The starting design is an antibody Fv that sits against helices and a connecting loop of its target, a death domain-containing protein from oysters (Ostreidae).

Target: MAGVQTTERPPTDKELLLVSKHIGADFQLLGVGLGLTNAQIEQIRMNHSFSVQTQIFQMLIAWRNKEGRQATVKKFLEAVNDSSIDVDGEELERIFQL

Starting design: VH: QVQLVQSGAEVKKPGESLKISCKGSGYDPYDQEFGWVRQKPGKGLEWVGIIDLLFDDIRYSPSFQGLVTFSADKSSSTAYLQWSSLQASDTAIYYCARVQIKGNGDTLAVWGQGTTVTVSS VL: QSVLTQPPSASGTPGQRVTISCSGGSSNIGSRPVNWYQQLPATAPKLLIYNNNQRPSGVSDRFSGSKSGTSASLAISGLQSVDEADYFCAAIDTRLIAILFGGGTKLTVL

Predicted structure:
Amino acid sequence: MAGVQTTERPPTDKELLLVSKHIGADFQLLGVGLGLTNAQIEQIRMNHSFSVQTQIFQMLIAWRNKEGRQATVKKFLEAVNDSSIDVDGEELERIFQL
Amino acid sequence: QVQLVQSGAEVKKPGESLKISCKGSGYDPYDQEFGWVRQKPGKGLEWVGIIDLLFDDIRYSPSFQGLVTFSADKSSSTAYLQWSSLQASDTAIYYCARVQIKGNGDTLAVWGQGTTVTVSS
Amino acid sequence: QSVLTQPPSASGTPGQRVTISCSGGSSNIGSRPVNWYQQLPATAPKLLIYNNNQRPSGVSDRFSGSKSGTSASLAISGLQSVDEADYFCAAIDTRLIAILFGGGTKLTVL
Repeated sequence: MAGVQTTERPPTDKELLLVSKHIGADFQLLGVGLGLTNAQIEQIRMNHSFSVQTQIFQMLIAWRNKEGRQATVKKFLEAVNDSSIDVDGEELERIFQL
Repeated sequence: QVQLVQSGAEVKKPGESLKISCKGSGYDPYDQEFGWVRQKPGKGLEWVGIIDLLFDDIRYSPSFQGLVTFSADKSSSTAYLQWSSLQASDTAIYYCARVQIKGNGDTLAVWGQGTTVTVSS
Repeated sequence: QSVLTQPPSASGTPGQRVTISCSGGSSNIGSRPVNWYQQLPATAPKLLIYNNNQRPSGVSDRFSGSKSGTSASLAISGLQSVDEADYFCAAIDTRLIAILFGGGTKLTVL
């Protein structure tokens, strides 16, 4: 797959679900890097009190909904790199089929 | 419309195993948190716990830890509640409920019709 | 496990206003939203009030909720015979990571 065409698209629901399993409790840093406000992130935490994984997934869905077609895999990976969160980059590349 | 359909009533003897089901439909396939609530005859509501079908996250109420087992089938959006050995004190109506987030907090916005479990000698 | 405290019964005549109290603590009502559930005879509970004072679509504006400190209240105005039911408050307890229900209030319409 060509890397430019593969990364210039929004991630699918399944891709967001899978990457959520690899993001930890420091996900607030990523959310801010993706352009969500701290208030939006805290509302998601309160709305999903039983599962951090659900919090992460719903945060990523909210980002993609906010940005529409501009919410690309490329921008997601750039935000991951810029936010310094603890994540396995090799696993993210596998999920996005890079 | 969001709907939860539970399996039919059960009459069991002490010591028998049981698995009851709750099938969800008509809702967001990526927000599948299912709660279980017990109501003994003539009594109030008791939180049993929650399963998240997407992440296989299970959290039992402390009062039910070790007494029941949750499981799920993601492909059919079905949650299960299971006992390995029923006791007479397990006699109750068991509700599943869809945990949906409205404003600030988790809510049980949609309820199944309940499964009546009767355990007697 | 602790329950939220409700009076076991309440009553009123048609047209009156009735309130049902719910008392908890700092780890539940004091820090988290309160929901209310109505259980009509021989039926499953249904959501009546969420986020302290919000009504879902289809719930009459005769029902209202409020919260102050570690206590909450459900008010029913213009009482009708169809309001005869059990009413339960609920909130997440942050120490237990579990939903606590009140013991329930049986409302009788005289």

With each chain numbered sequentially, heavy-chain Tyr30, Leu54 and Phe55 cover the helical surface around target Leu17 and Phe57. Both chains surround target Phe50 in the loop, while heavy-chain CDR3 lies beside target Asn47. All structures and binding changes here come from computational prediction, not laboratory measurement.

## An amide for an acid

What does asparagine in place of heavy-chain Asp106 do? Predicted binding stays about the same, so the starting design is kept. Aspartate hydrogen-bonds to the backbone of target Ser49, while asparagine bonds to that serine and the backbone of target Asn47. Both touch target Phe50, and the charge seems dispensable.

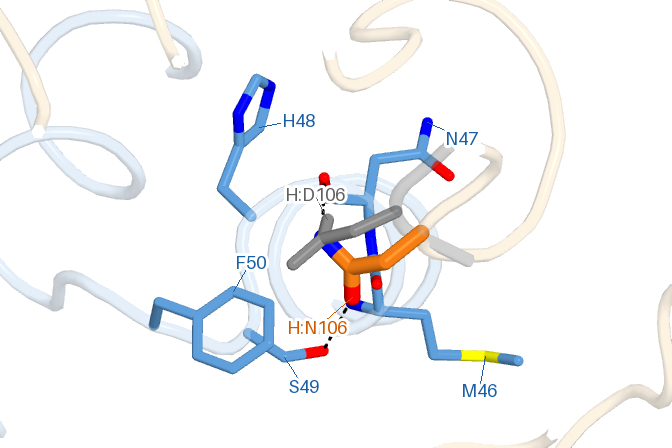
Asparagine (orange) in place of heavy-chain Asp106 (gray), with target Asn47, Ser49 and Phe50 (blue). Dashes in these pictures mark polar contacts in a single prediction; only those that persist from model to model count as bonds in the text.

## Adding a hydroxyl

How about tyrosine in place of heavy-chain Phe55? This variant is predicted to bind worse. Phenylalanine nestles among target Leu17, Ser20, Lys21, Gln53, Thr54 and Phe57, where a hydroxyl may be awkward to bury. The variant has no reliable modelled position to confirm this.

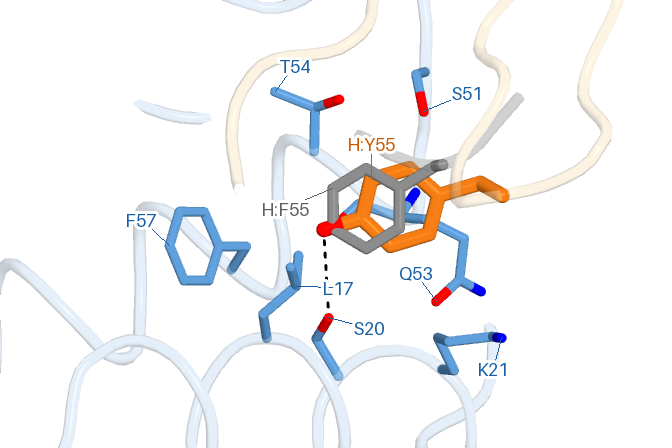
Tyrosine in place of heavy-chain Phe55, with target Leu17, Thr54 and Phe57.

## Across the heavy-chain loops

What if the heavy chain takes asparagine in place of Tyr30, tryptophan for Phe55, valine for Ile101 and lysine for Gly103? The result is a predicted loss. Both original rings touch target Phe57, so changing them may disturb the helical contact, but the new arrangement is uncertain and no substitution can be singled out.

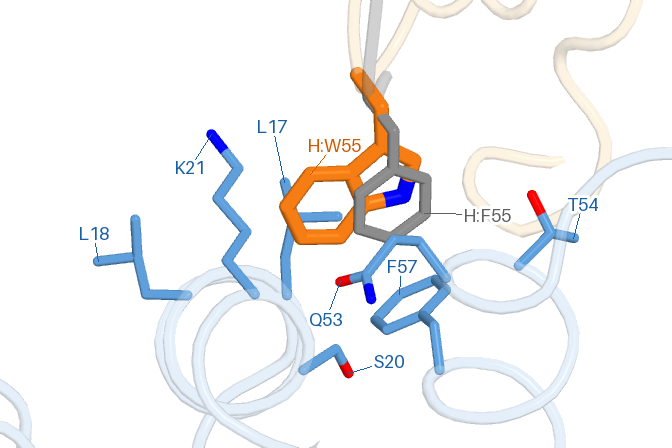
Tryptophan in place of heavy-chain Phe55, overlaid on the earlier pose, with target Leu17 and Phe57.

## Two aspartates

And threonine in place of heavy-chain Asp57, with proline for heavy-chain Asp106? The pair is expected to enhance affinity and gives the best design so far. Threonine preserves the hydrogen bond to target Ser51. Proline rests against target Asn47, whereas aspartate meets target Ser49 and Phe50. Shedding charge or stiffening the loop could contribute.

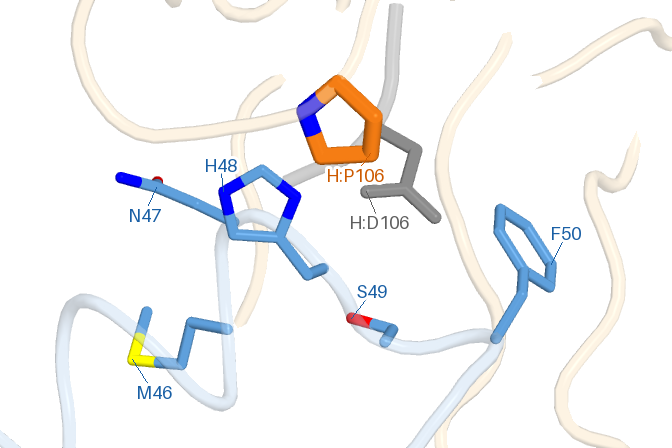
Proline in place of heavy-chain Asp106, with target Asn47, Ser49 and Phe50.

## Hydrophobic side chains

How does the heavy chain fare with phenylalanine in place of Tyr30, tryptophan for Leu54, isoleucine for Gly105 and methionine for Pro106? The predicted loss is large. Leucine touches target Leu17 and Phe57, and the glycine backbone bonds to target Asn47. Extra bulk may crowd either spot, though the new contacts are unresolved.

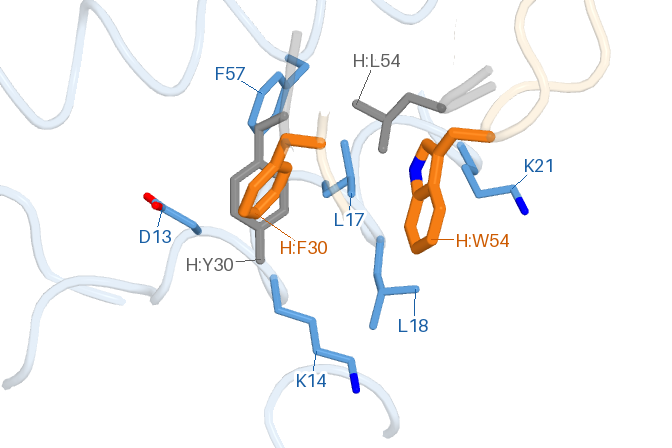
Phenylalanine and tryptophan in place of heavy-chain Tyr30 and Leu54, with target Asp13, Leu17 and Phe57.

## Around heavy-chain CDR2

What follows from methionine in place of Tyr30, tryptophan for Ile50, asparagine for Asp52 and leucine for Arg59, all heavy-chain? Binding is predicted to be far worse, with no dependable pose. Tryptophan may not fit where isoleucine meets target Phe50, and the ring lying against target Asp13 and Phe57 is gone.

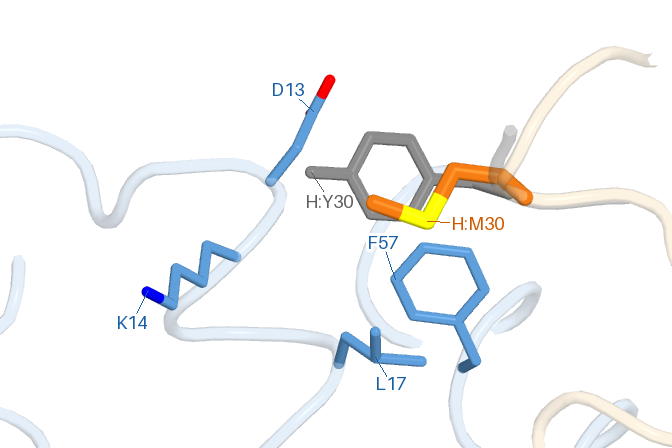
Methionine in place of heavy-chain Tyr30, with target Asp13 and Phe57.

## Redistributing polar groups

What about phenylalanine in place of heavy-chain Tyr30, tyrosines for heavy-chain Phe55 and Arg59, and asparagine for light-chain Ile99? These are expected to reduce affinity sharply. The variant cannot be placed reliably, but it repeats the unfavorable heavy-chain Tyr55 and turns a hydrophobic neighbor of target Phe50 polar.

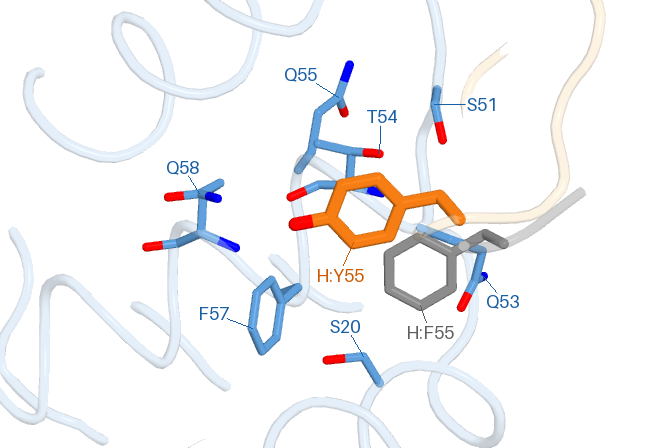
Tyrosine in place of heavy-chain Phe55, overlaid on the earlier pose, with target Gln53, Thr54 and Phe57.

## Size and charge

What happens with valine in place of heavy-chain Phe55, arginine for heavy-chain Ile101, phenylalanine for heavy-chain Gly103 and glutamate for light-chain Arg32? A large predicted loss follows, and the geometry is uncertain. Valine probably underfills the ring's site, and glutamate cannot donate arginine's hydrogen bond to the backbone of target Met46.

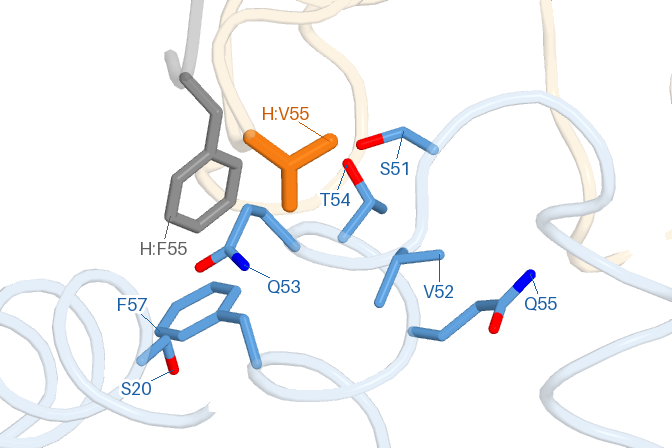
Valine in place of heavy-chain Phe55, overlaid on the earlier pose, with target Gln53, Thr54 and Phe57.

## Two glycines and the light chain

How do tyrosine and glutamine in place of heavy-chain Gly103 and Gly105 combine with tyrosine and leucine for light-chain Arg32 and Ile99? The variant is predicted to bind far worse. The glycines lie beside target Asn47, and arginine bonds to target Met46 and Ser49. Crowding or lost bonds are plausible, but no trustworthy pose shows either.

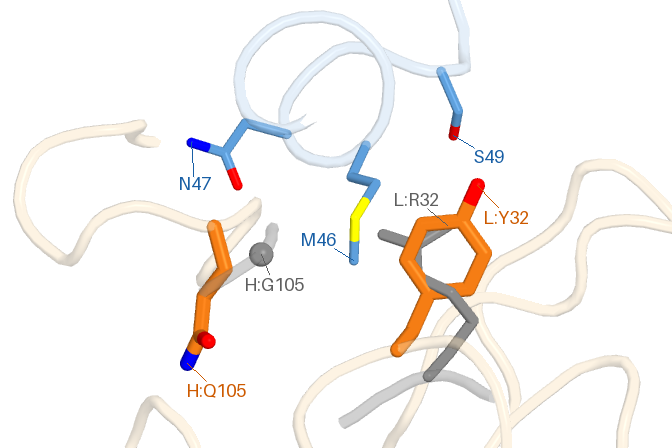
Tyrosine in place of light-chain Arg32 and glutamine in place of heavy-chain Gly105, with target Met46, Asn47 and Ser49.

## One carbon fewer

Does valine in place of heavy-chain Ile101 matter on its own? It brings a predicted gain and is carried forward. Isoleucine touches target Asn47 and His48, while valine reaches only the former. Heavy-chain Leu54 also leaves target Phe57, so the contacts do not explain the gain.

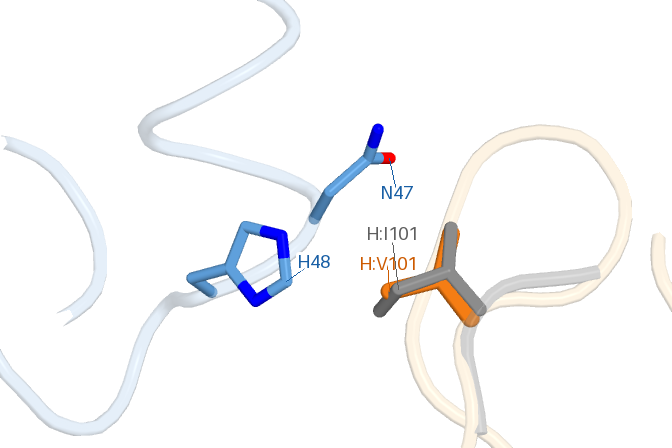
Valine in place of heavy-chain Ile101, with target Asn47 and His48.

## Mostly at the margins

What of asparagines in place of heavy-chain Asp31 and Asp52, glutamate for heavy-chain Gln100 and alanine for light-chain Ser31? This variant is predicted to bind better and becomes the best design so far. Of these positions, only heavy-chain 52 contacts the target steadily, keeping its bond to target Thr54.

The benefit may be indirect. Heavy-chain Tyr30 gains hydrogen bonds to target Asp13 and Gln58 and trades target Leu17 for Ile61. Heavy-chain Lys74 moves away from the like charge of target Lys21, although heavy-chain Thr57 loses its bond.

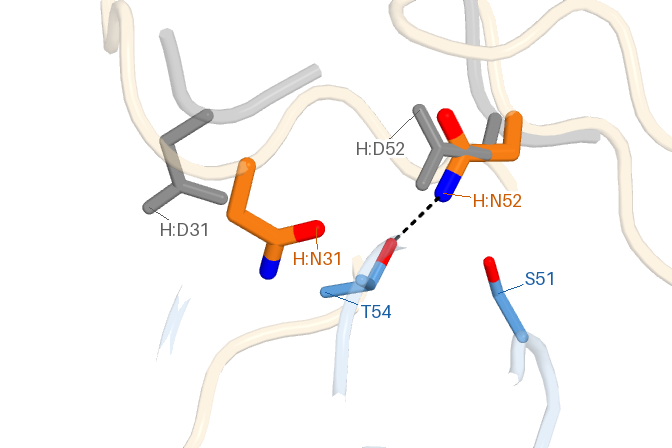
Asparagines in place of heavy-chain Asp52 and Asp31, with target Ser51 and Thr54.

## Aromatic bulk

Where does tryptophan in place of heavy-chain Phe55 lead, with phenylalanine for light-chain Ile92? It leads to a predicted loss. Tryptophan keeps the old neighbors and adds a bond to target Thr54, while the light-chain ring reaches target Ser49 as well as Phe50. Heavy-chain Tyr30 loses its new contacts, however, suggesting that the bulk shifts the fit.

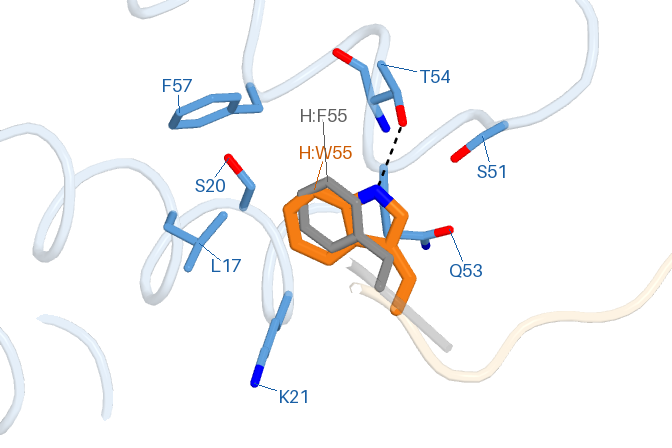
Tryptophan in place of heavy-chain Phe55, with target Leu17, Thr54 and Phe57.

## Revisiting earlier residues

What if aspartates return in place of heavy-chain Asn31 and Asn52, isoleucine for heavy-chain Val101 and serine for light-chain Ala31? Predicted binding falls steeply. Isoleucine regains target His48 and heavy-chain Thr57 bonds to target Ser51 again, but heavy-chain Tyr30 loses its hydrogen bonds. Heavy-chain Glu100 remains, so it seems unable to sustain the earlier gains alone.

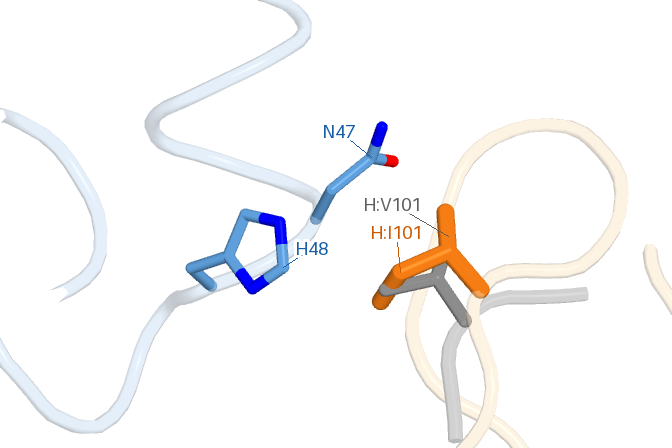
Isoleucine in place of heavy-chain Val101, with target Asn47 and His48.

## Both CDR3 loops

What comes of leucine and isoleucine in place of heavy-chain Lys102 and Pro106, with leucine and asparagine for light-chain Ile92 and Thr94? Together they are expected to enhance affinity, and all are kept. Heavy-chain Ile106 touches target Asn47 and Phe50, as proline does by this stage, and light-chain Leu92 stays against target Phe50. The other two make no lasting contact.

Heavy-chain Arg59 now presses on target Phe50, heavy-chain Val101 reaches target His48, and heavy-chain Tyr30 gives up its bonds but regains target Leu17. Snugger packing overall may be the reason.

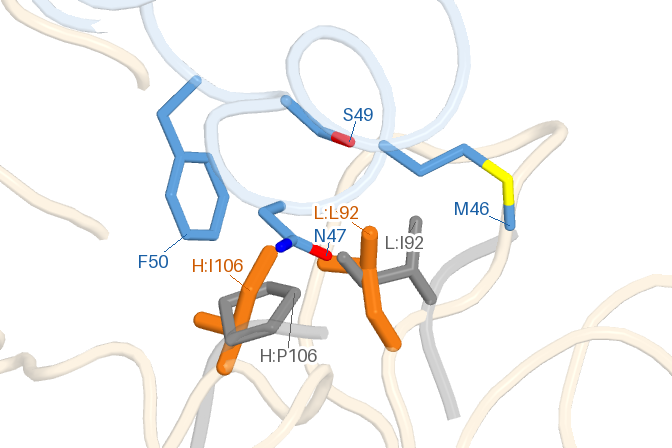
Isoleucine in place of heavy-chain Pro106 and leucine in place of light-chain Ile92, with target Asn47 and Phe50.

## Leucines by the helices

How about leucines in place of heavy-chain Asn52 and Phe55, threonine for heavy-chain Arg59 and proline for light-chain Ile97? This is a large predicted loss. The leucines forfeit asparagine's bond to target Thr54 and the ring's contacts with target Thr54 and Phe57, while proline loses target Ser49. Threonine's new bond to the backbone of target Phe50 apparently cannot compensate.

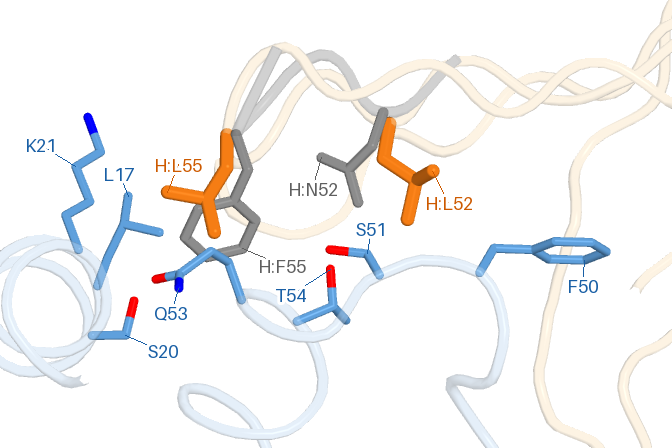
Leucines in place of heavy-chain Phe55 and Asn52, with target Leu17, Gln53 and Thr54.

## Rings by the target loop

And what of phenylalanine, tyrosine and lysine in place of heavy-chain Ile50, Thr57 and Gly103, with asparagine for light-chain Leu92? They are expected to reduce affinity greatly, and no clear pose emerges. Isoleucine and leucine both flank target Phe50, so enlarging one and making the other polar may spoil that enclosure.

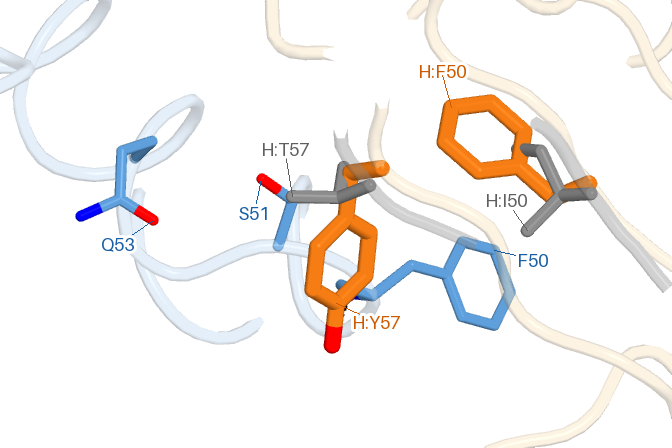
Tyrosine and phenylalanine in place of heavy-chain Thr57 and Ile50, with target Phe50, Ser51 and Gln53.

## What the predictions favor

The best design overall is the variant that introduces heavy-chain Leu102 and Ile106 with light-chain Leu92 and Asn94. It inherits heavy-chain Asn31, Asn52, Thr57, Glu100 and Val101, plus light-chain Ala31. Its interface is modelled confidently, and it is predicted to bind far better than the start.

Final design: VH: QVQLVQSGAEVKKPGESLKISCKGSGYDPYNQEFGWVRQKPGKGLEWVGIINLLFDTIRYSPSFQGLVTFSADKSSSTAYLQWSSLQASDTAIYYCARVEVLGNGITLAVWGQGTTVTVSS VL: QSVLTQPPSASGTPGQRVTISCSGGSSNIGARPVNWYQQLPATAPKLLIYNNNQRPSGVSDRFSGSKSGTSASLAISGLQSVDEADYFCAALDNRLIAILFGGGTKLTVL

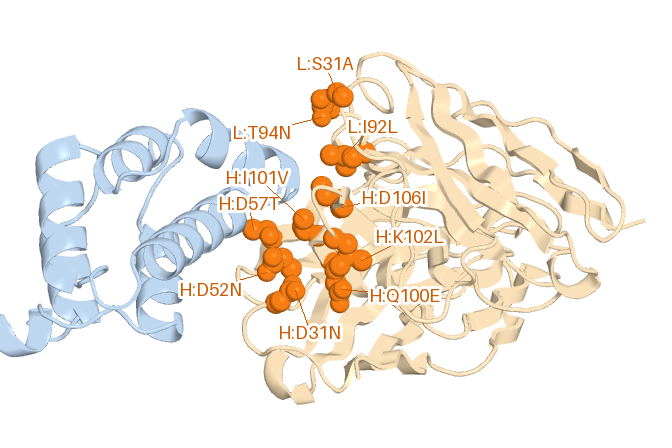
The final complex, with the target pale blue, the binder pale orange and side chains that differ from the start as orange spheres.

On the target's helices, the predictions favor heavy-chain Phe55 and Tyr30 against target Leu17 and Phe57, with heavy-chain Leu54 alongside and a hydrogen-bonding residue such as heavy-chain Asn52 facing target Thr54. Every variant replacing that phenylalanine fares worse, although only tyrosine is tested alone.

Around target Phe50, they favor a largely hydrophobic enclosure of heavy-chain Trp47, Ile50, Arg59 and Ile106 with light-chain Leu92 and Ile97. Beside target Asn47, they favor compact heavy-chain Val101 and retain hydrogen-bonding heavy-chain Asn104, while light-chain Arg32 bonds to target Met46 and Ser49.

On the weaker evidence of combined substitutions, the predictions discourage extra rings or asparagines around target Phe50, bulk in place of heavy-chain Gly103 and Gly105, and removal of light-chain Arg32. Fit appears to matter more here than simply adding contacts.